User: The target is a radical SAM core domain-containing protein from unclassified Gemmatimonadota.

Target sequence: MGRHWYTAEAYRARVEWLAARLPVFGLGADVIAGFPGEAAADHQATVALIGALPFTYLHVFPYSARPGTAATRLPDPVPPPVVRERAKEIRILGDLKTNAYRRQRRGQKGDGVVTGHAAGRLEMLTEDYLSVYLPTSAWDGRPRGEVRVD

Starting minibinder: SDFDFDFDDDDNIRLRLRSDDGDVVEARLADVLDGRLPGFRRHPRIHLSLPNFGSDDDDDDEETFTIHLELPIVDANGDPKIYRAVVEETVRAR

Reply: All structures and binding outcomes here come from computation, not measurement.

User: What do p.Arg45His, p.Phe53His and p.Gly54Gln do to the binder?

Reply: Together they give a predicted loss, so the starting design remains the baseline. There, strand residue Arg45 hydrogen-bonds to target Tyr57, loop residue Phe53 nestles among target Ala8, Ala45, Thr46 and Leu49, and Gly54 only grazes the surface. Histidine may be too polar to replace Phe53, but the mutant has no reliable placement to test that against.

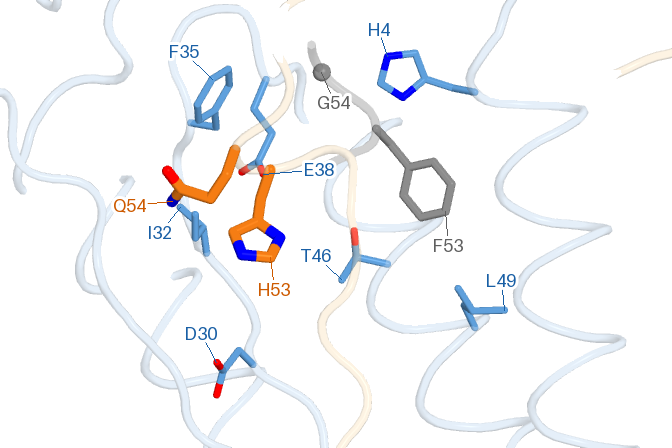
Mutations p.Phe53His and p.Gly54Gln, overlaid on the earlier pose near target His4, Thr46 and Leu49, with old side chains gray, new ones orange and target residues blue. These views use one predicted model apiece and draw its polar contacts as dashes; the text counts only contacts that most of the models share.

User: What about p.Phe7Arg, p.Asp34Gln, p.Arg45Tyr and p.Leu48Asp?

Reply: This mutant is predicted to bind more weakly, and its pose is uncertain. In the baseline, the binder's Phe7 rests against target Arg14 and Trp17, while Leu48 meets target Tyr11 and pairs its backbone with Gly28 and Asp30. Putting charges at these greasy positions could be costly, though the other mutations may contribute.

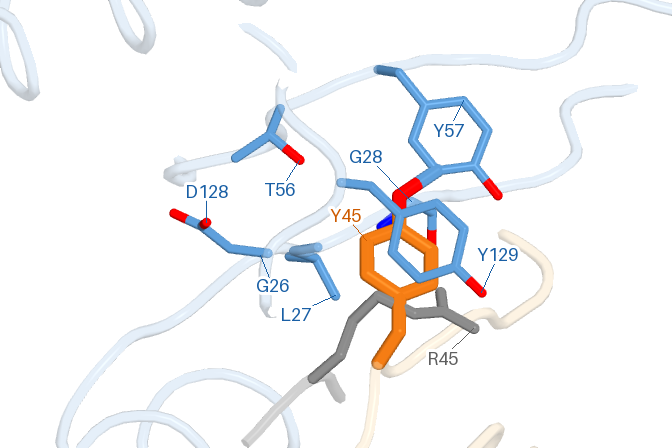
Mutation p.Arg45Tyr beside target Tyr57, Asp128 and Tyr129.

User: How do p.Phe3Tyr, p.Ile46Thr and p.Glu63Asp fare?

Reply: They bring a predicted gain and become the baseline. The binder's Tyr3 keeps target Tyr6 and Glu9 and adds Ala10, while the shorter Asp63 hydrogen-bonds to target Thr7. Thr46 preserves backbone pairing with target Gly26 and Gly28 but gives up Leu18 and Phe25. Binder Arg41 and Arg42 also lose their salt bridges, so the gain need not mean every mutation helps.

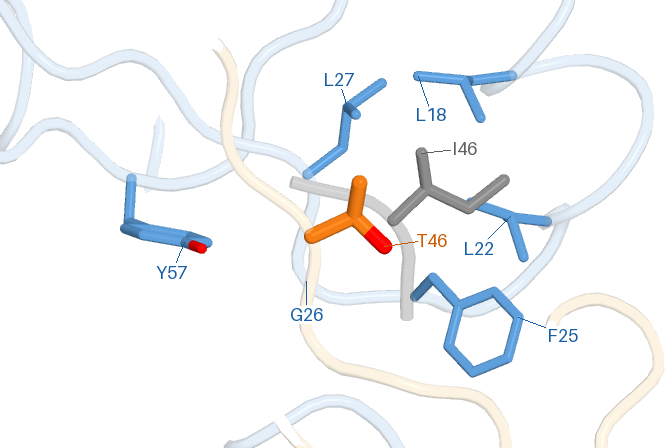
Mutation p.Ile46Thr among target Leu18, Phe25 and Leu27.

User: And p.Asp58Tyr alone?

Reply: It is predicted to be severely damaging, leaving no trustworthy pose. Binder Asp58 sits in an acidic loop and only brushes target Arg3. Its charge or its effect on loop shape may matter, but so faint a contact does not explain the result.

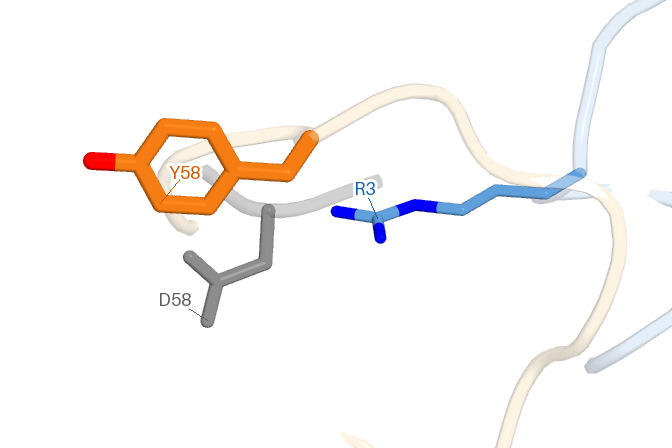
Mutation p.Asp58Tyr near target Arg3.

User: What happens with p.Ser1Ala and p.Glu89Val?

Reply: The pair gives a large predicted loss. The binder's first residue lets go of target Glu9, and on a binder strand, Val89 cannot form the salt bridge that glutamate makes with target Arg14. Neither change is tested alone, so the cause stays open.

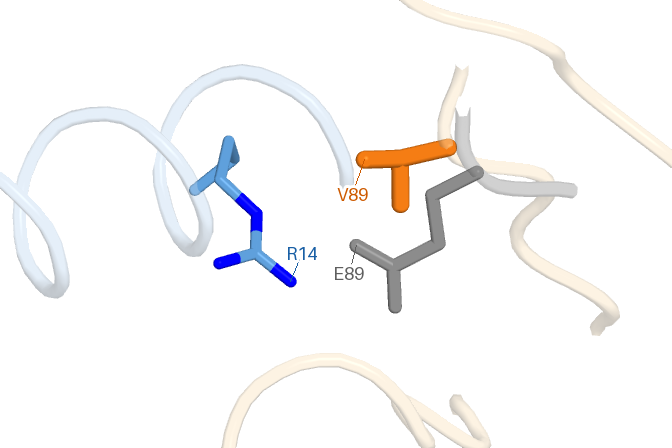
Mutation p.Glu89Val beside target Arg14.

User: Suppose p.Glu89Val comes with p.Leu50Asn and p.Ile67Ala?

Reply: That combination is predicted to be strongly deleterious, with no dependable binding arrangement. The binder's Leu50 normally fills a hydrophobic patch formed by target Tyr11, Val31 and Ile50, and Ile67 lies against target Arg14 and Leu18. A polar asparagine and a small alanine plausibly cover these surfaces poorly, although p.Glu89Val confounds the comparison.

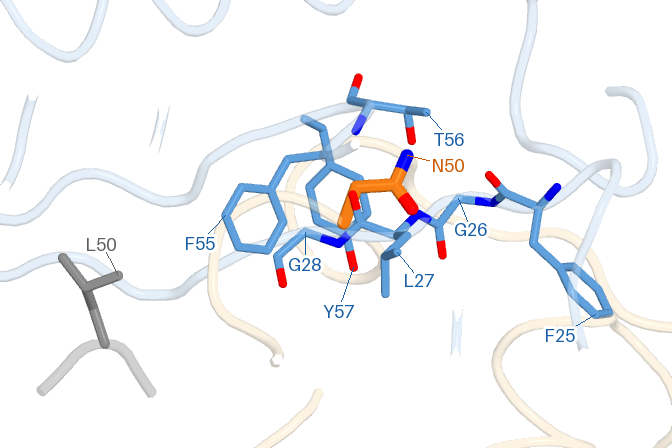
Mutation p.Leu50Asn, overlaid on the earlier pose, with target Phe25, Leu27, Phe55 and Tyr57.

User: What about p.Asp57Glu with p.Glu70Ala?

Reply: The mutant is predicted to bind far more weakly, and its position is unresolved. In the baseline, binder Asp57 has no lasting target contact, and Glu70 hydrogen-bonds to target Tyr129 through its backbone, which alanine could also do. The contacts offer no clear explanation.

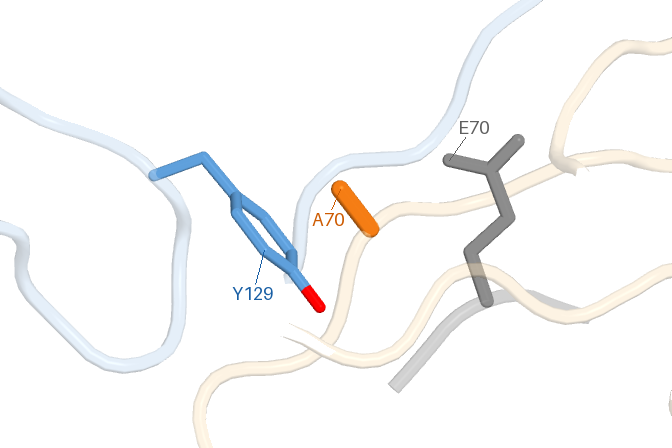
Mutation p.Glu70Ala, overlaid on the earlier pose, near target Tyr129.

User: How about p.Leu48Met, p.Asp63Val, p.Phe65Leu and p.Lys81Arg?

Reply: This set is predicted to be beneficial and is carried forward as the baseline. The binder's Met48 keeps the backbone pairing and still lies against target Tyr11, Arg14 and Leu18. Val63 trades the hydrogen bond with target Thr7 for nonpolar contact with Tyr6, Thr7 and Ala10. Leu65 retains target Ala10, Tyr11 and Arg14, while Arg81 makes no steady contact. Aliphatic side chains may fit this target helix well, but no single mutation can be credited.

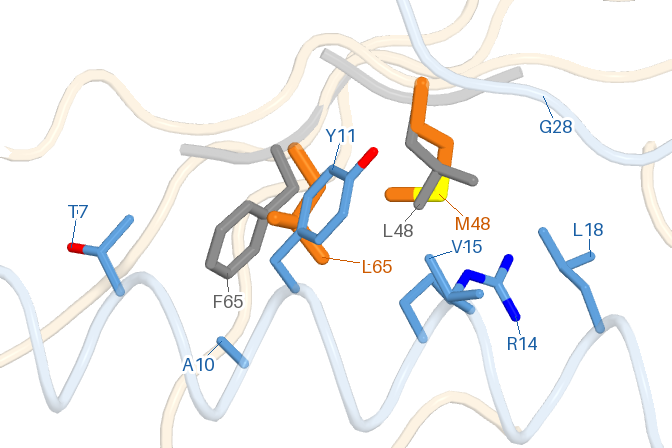
Mutations p.Leu48Met and p.Phe65Leu against target Ala10, Tyr11, Arg14 and Leu18.

User: What do p.Leu29Phe and p.Met48Tyr do?

Reply: They produce a large predicted loss. Position 29, in the binder's helix, only skims target Arg14 with either residue. Tyr48 keeps methionine's contacts and adds target Val15, but binder His47, Leu50 and Phe53 lose packing with target Asp30, Leu49 and Ala45, respectively. The extra aromatic bulk may be nudging neighbors out of place.

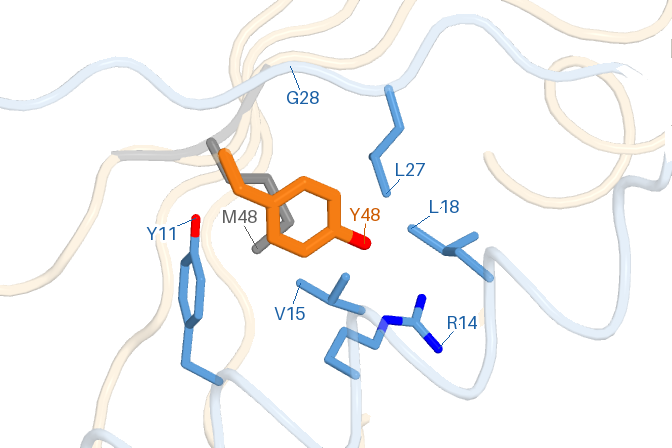
Mutation p.Met48Tyr among target Tyr11, Arg14, Val15 and Leu18.

User: And p.Arg42Leu, p.Phe53Met, p.Asp59Leu and p.Gly78Asp?

Reply: These are predicted to be highly damaging. Binder Leu42 loses arginine's contact with target Glu127. Met53 leaves the pocket around target Ala8, Ala45, Thr46 and Leu49, making just a backbone hydrogen bond to His4. Leu59 and Asp78 find no stable partners. The vacated pocket is a plausible cause, though not an isolated one.

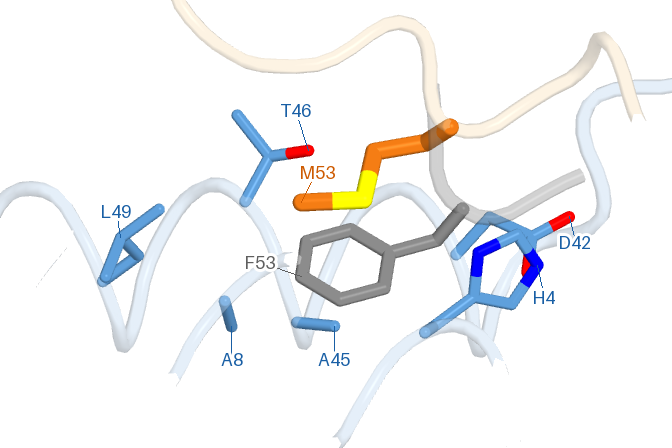
Mutation p.Phe53Met with target His4, Ala8, Ala45, Thr46 and Leu49.

User: What does the reversion p.Thr46Ile do?

Reply: It is predicted to be advantageous, and it joins the baseline. Both residues pair their backbone with target Gly26 and Gly28, but isoleucine also reaches target Leu18, Phe25 and Leu27, and binder Arg41 regains its salt bridge to target Asp111. This lone mutation suggests that the hydrophobic patch prefers a nonpolar side chain, and that threonine was a passenger in the earlier gain.

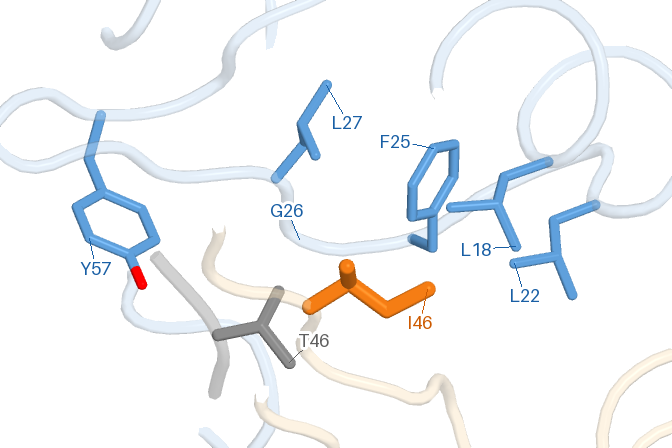
Mutation p.Thr46Ile against target Leu18, Phe25 and Leu27.

User: What about p.Phe7His and p.Glu89Arg?

Reply: The pair is predicted to be neutral, so the baseline stands. Binder His7 has only a glancing contact with target Arg14, where phenylalanine sat closely, and Arg89 replaces the salt bridge with a nearby like charge. That bridge therefore seems dispensable, and its removal is an unlikely full explanation for the losses involving p.Glu89Val.

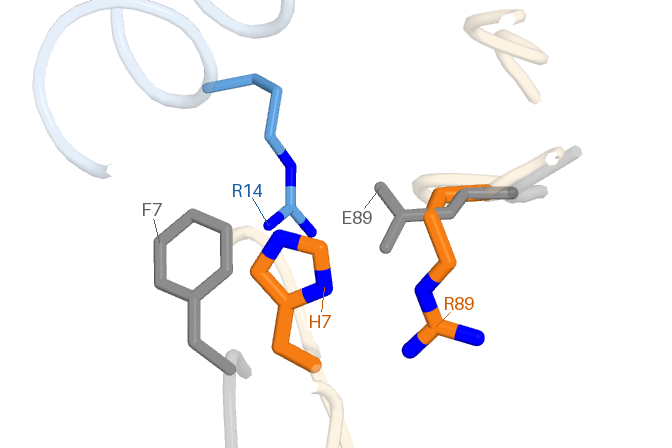
Mutations p.Phe7His and p.Glu89Arg near target Arg14, with the old binder overlaid on the new pose.

User: How do p.Phe5Trp, p.Arg42Val, p.Phe53Ile and p.Leu65Arg compare?

Reply: They amount to a predicted loss. The binder's Trp5 shifts from target Glu9 and Ala10 toward Arg14. Val42 forfeits the salt bridges to target Asp111 and Glu146, Ile53 stays in its pocket without reaching target His4 or Leu49, and Arg65 hardly engages the helix that leucine covers. Weaker charge pairing and thinner hydrophobic coverage could both contribute.

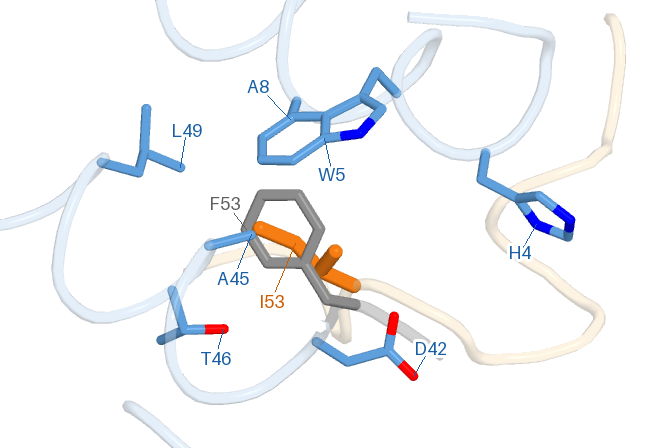
Mutation p.Phe53Ile with target His4, Ala8, Ala45, Thr46 and Leu49.

User: And p.Ala30Ile with p.Asp56Gln?

Reply: These are predicted to be tolerated, with no real change, and are not kept. Ile30, in the binder's helix, gains contact with target Trp17, but binder Asp34 loses its salt bridge to target Arg21, so the effects may cancel. Loop position 56 stays at the fringe of target His4.

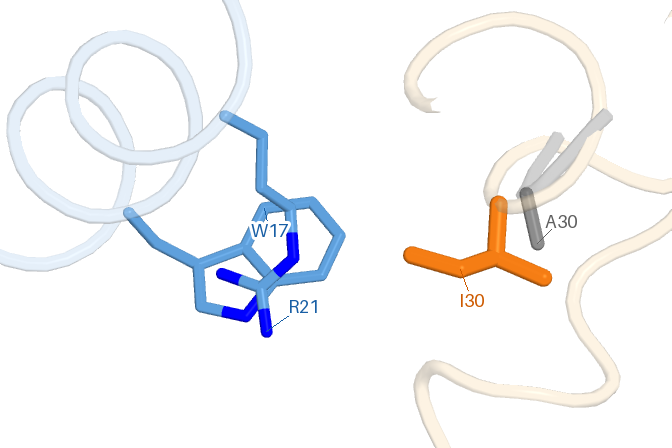
Mutation p.Ala30Ile near target Trp17 and Arg21.

User: What of p.Phe5Leu, p.Asp34Ser and p.Leu65Ile?

Reply: This mutant is predicted to bind more weakly. The binder's Leu5 no longer reaches target Ala13, Ser34 drops the salt bridge with target Arg21, and Ile65 loses target Tyr11. The previous mutant shed that bridge without a net cost, so reduced packing along the target helix may matter more.

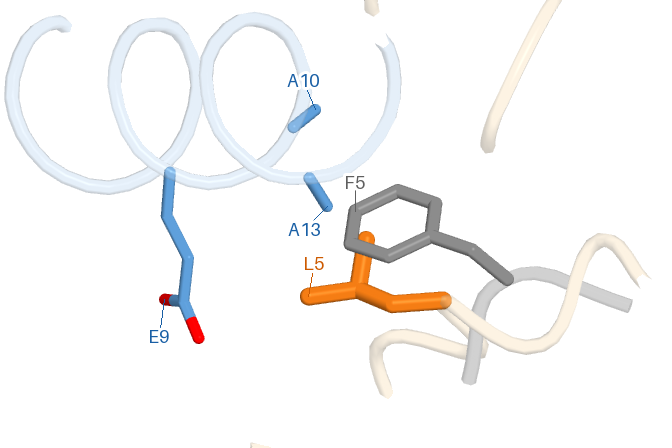
Mutation p.Phe5Leu beside target Glu9, Ala10 and Ala13.

User: What do p.Asp8Glu and p.Ser55Leu do?

Reply: The mutant is predicted to bind more tightly and becomes the baseline. Both are binder loop positions. Glu8 comes just within reach of target Arg14, while Leu55 settles against target Phe35, where serine only grazed His4. The new hydrophobic contact is the likelier contributor, though the two are not tested separately.

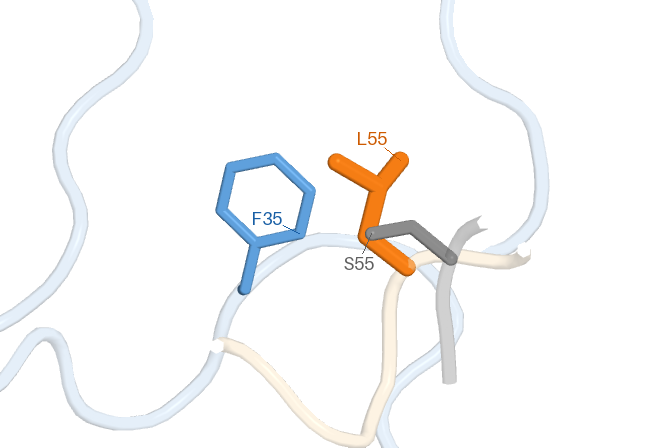
Mutation p.Ser55Leu against target Phe35.

User: Which design is best overall, and what does this target want?

Reply: That last baseline is best, with a large predicted gain over the start and a confidently modelled interface. It carries p.Phe3Tyr, p.Asp8Glu, p.Leu48Met, p.Ser55Leu, p.Glu63Val, p.Phe65Leu and p.Lys81Arg.

Final sequence: SDYDFDFEDDDNIRLRLRSDDGDVVEARLADVLDGRLPGFRRHPRIHMSLPNFGLDDDDDDEVTLTIHLELPIVDANGDPRIYRAVVEETVRAR

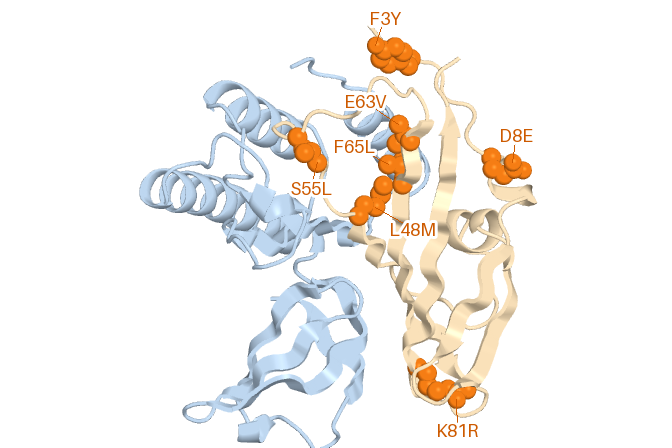
The whole final complex, with the target pale blue, the binder pale orange and side chains that differ from the start as orange spheres.

The predictions favor a binder whose residues 44 to 50 pair their backbone with target Gly26, Gly28 and Asp30, flanked by well-fitting nonpolar side chains. Ile46, against target Leu18, Phe25 and Leu27, has the most direct support. The favored design also has flexible Met48 beside target Tyr11, Leu50 against target Val31 and Ile50, aromatic Phe53 in the pocket at target Ala45 and Leu49, and Leu55 on target Phe35. Binder Tyr3, Phe5, Val63 and Leu65 cover the target helix around Ala10.

For polar contacts, the predictions favor keeping binder Arg42 near target Asp111 and Glu146, Arg45 at target Tyr57, and His47 at target Asp30 and Tyr57. They argue against tyrosine at binder position 58 and threonine at 46. More tentatively, since these mutations come in groups, they disfavor polar residues at 48 and 50, tyrosine at 48, valine at 89, and replacing Arg42, Phe53 or Leu65.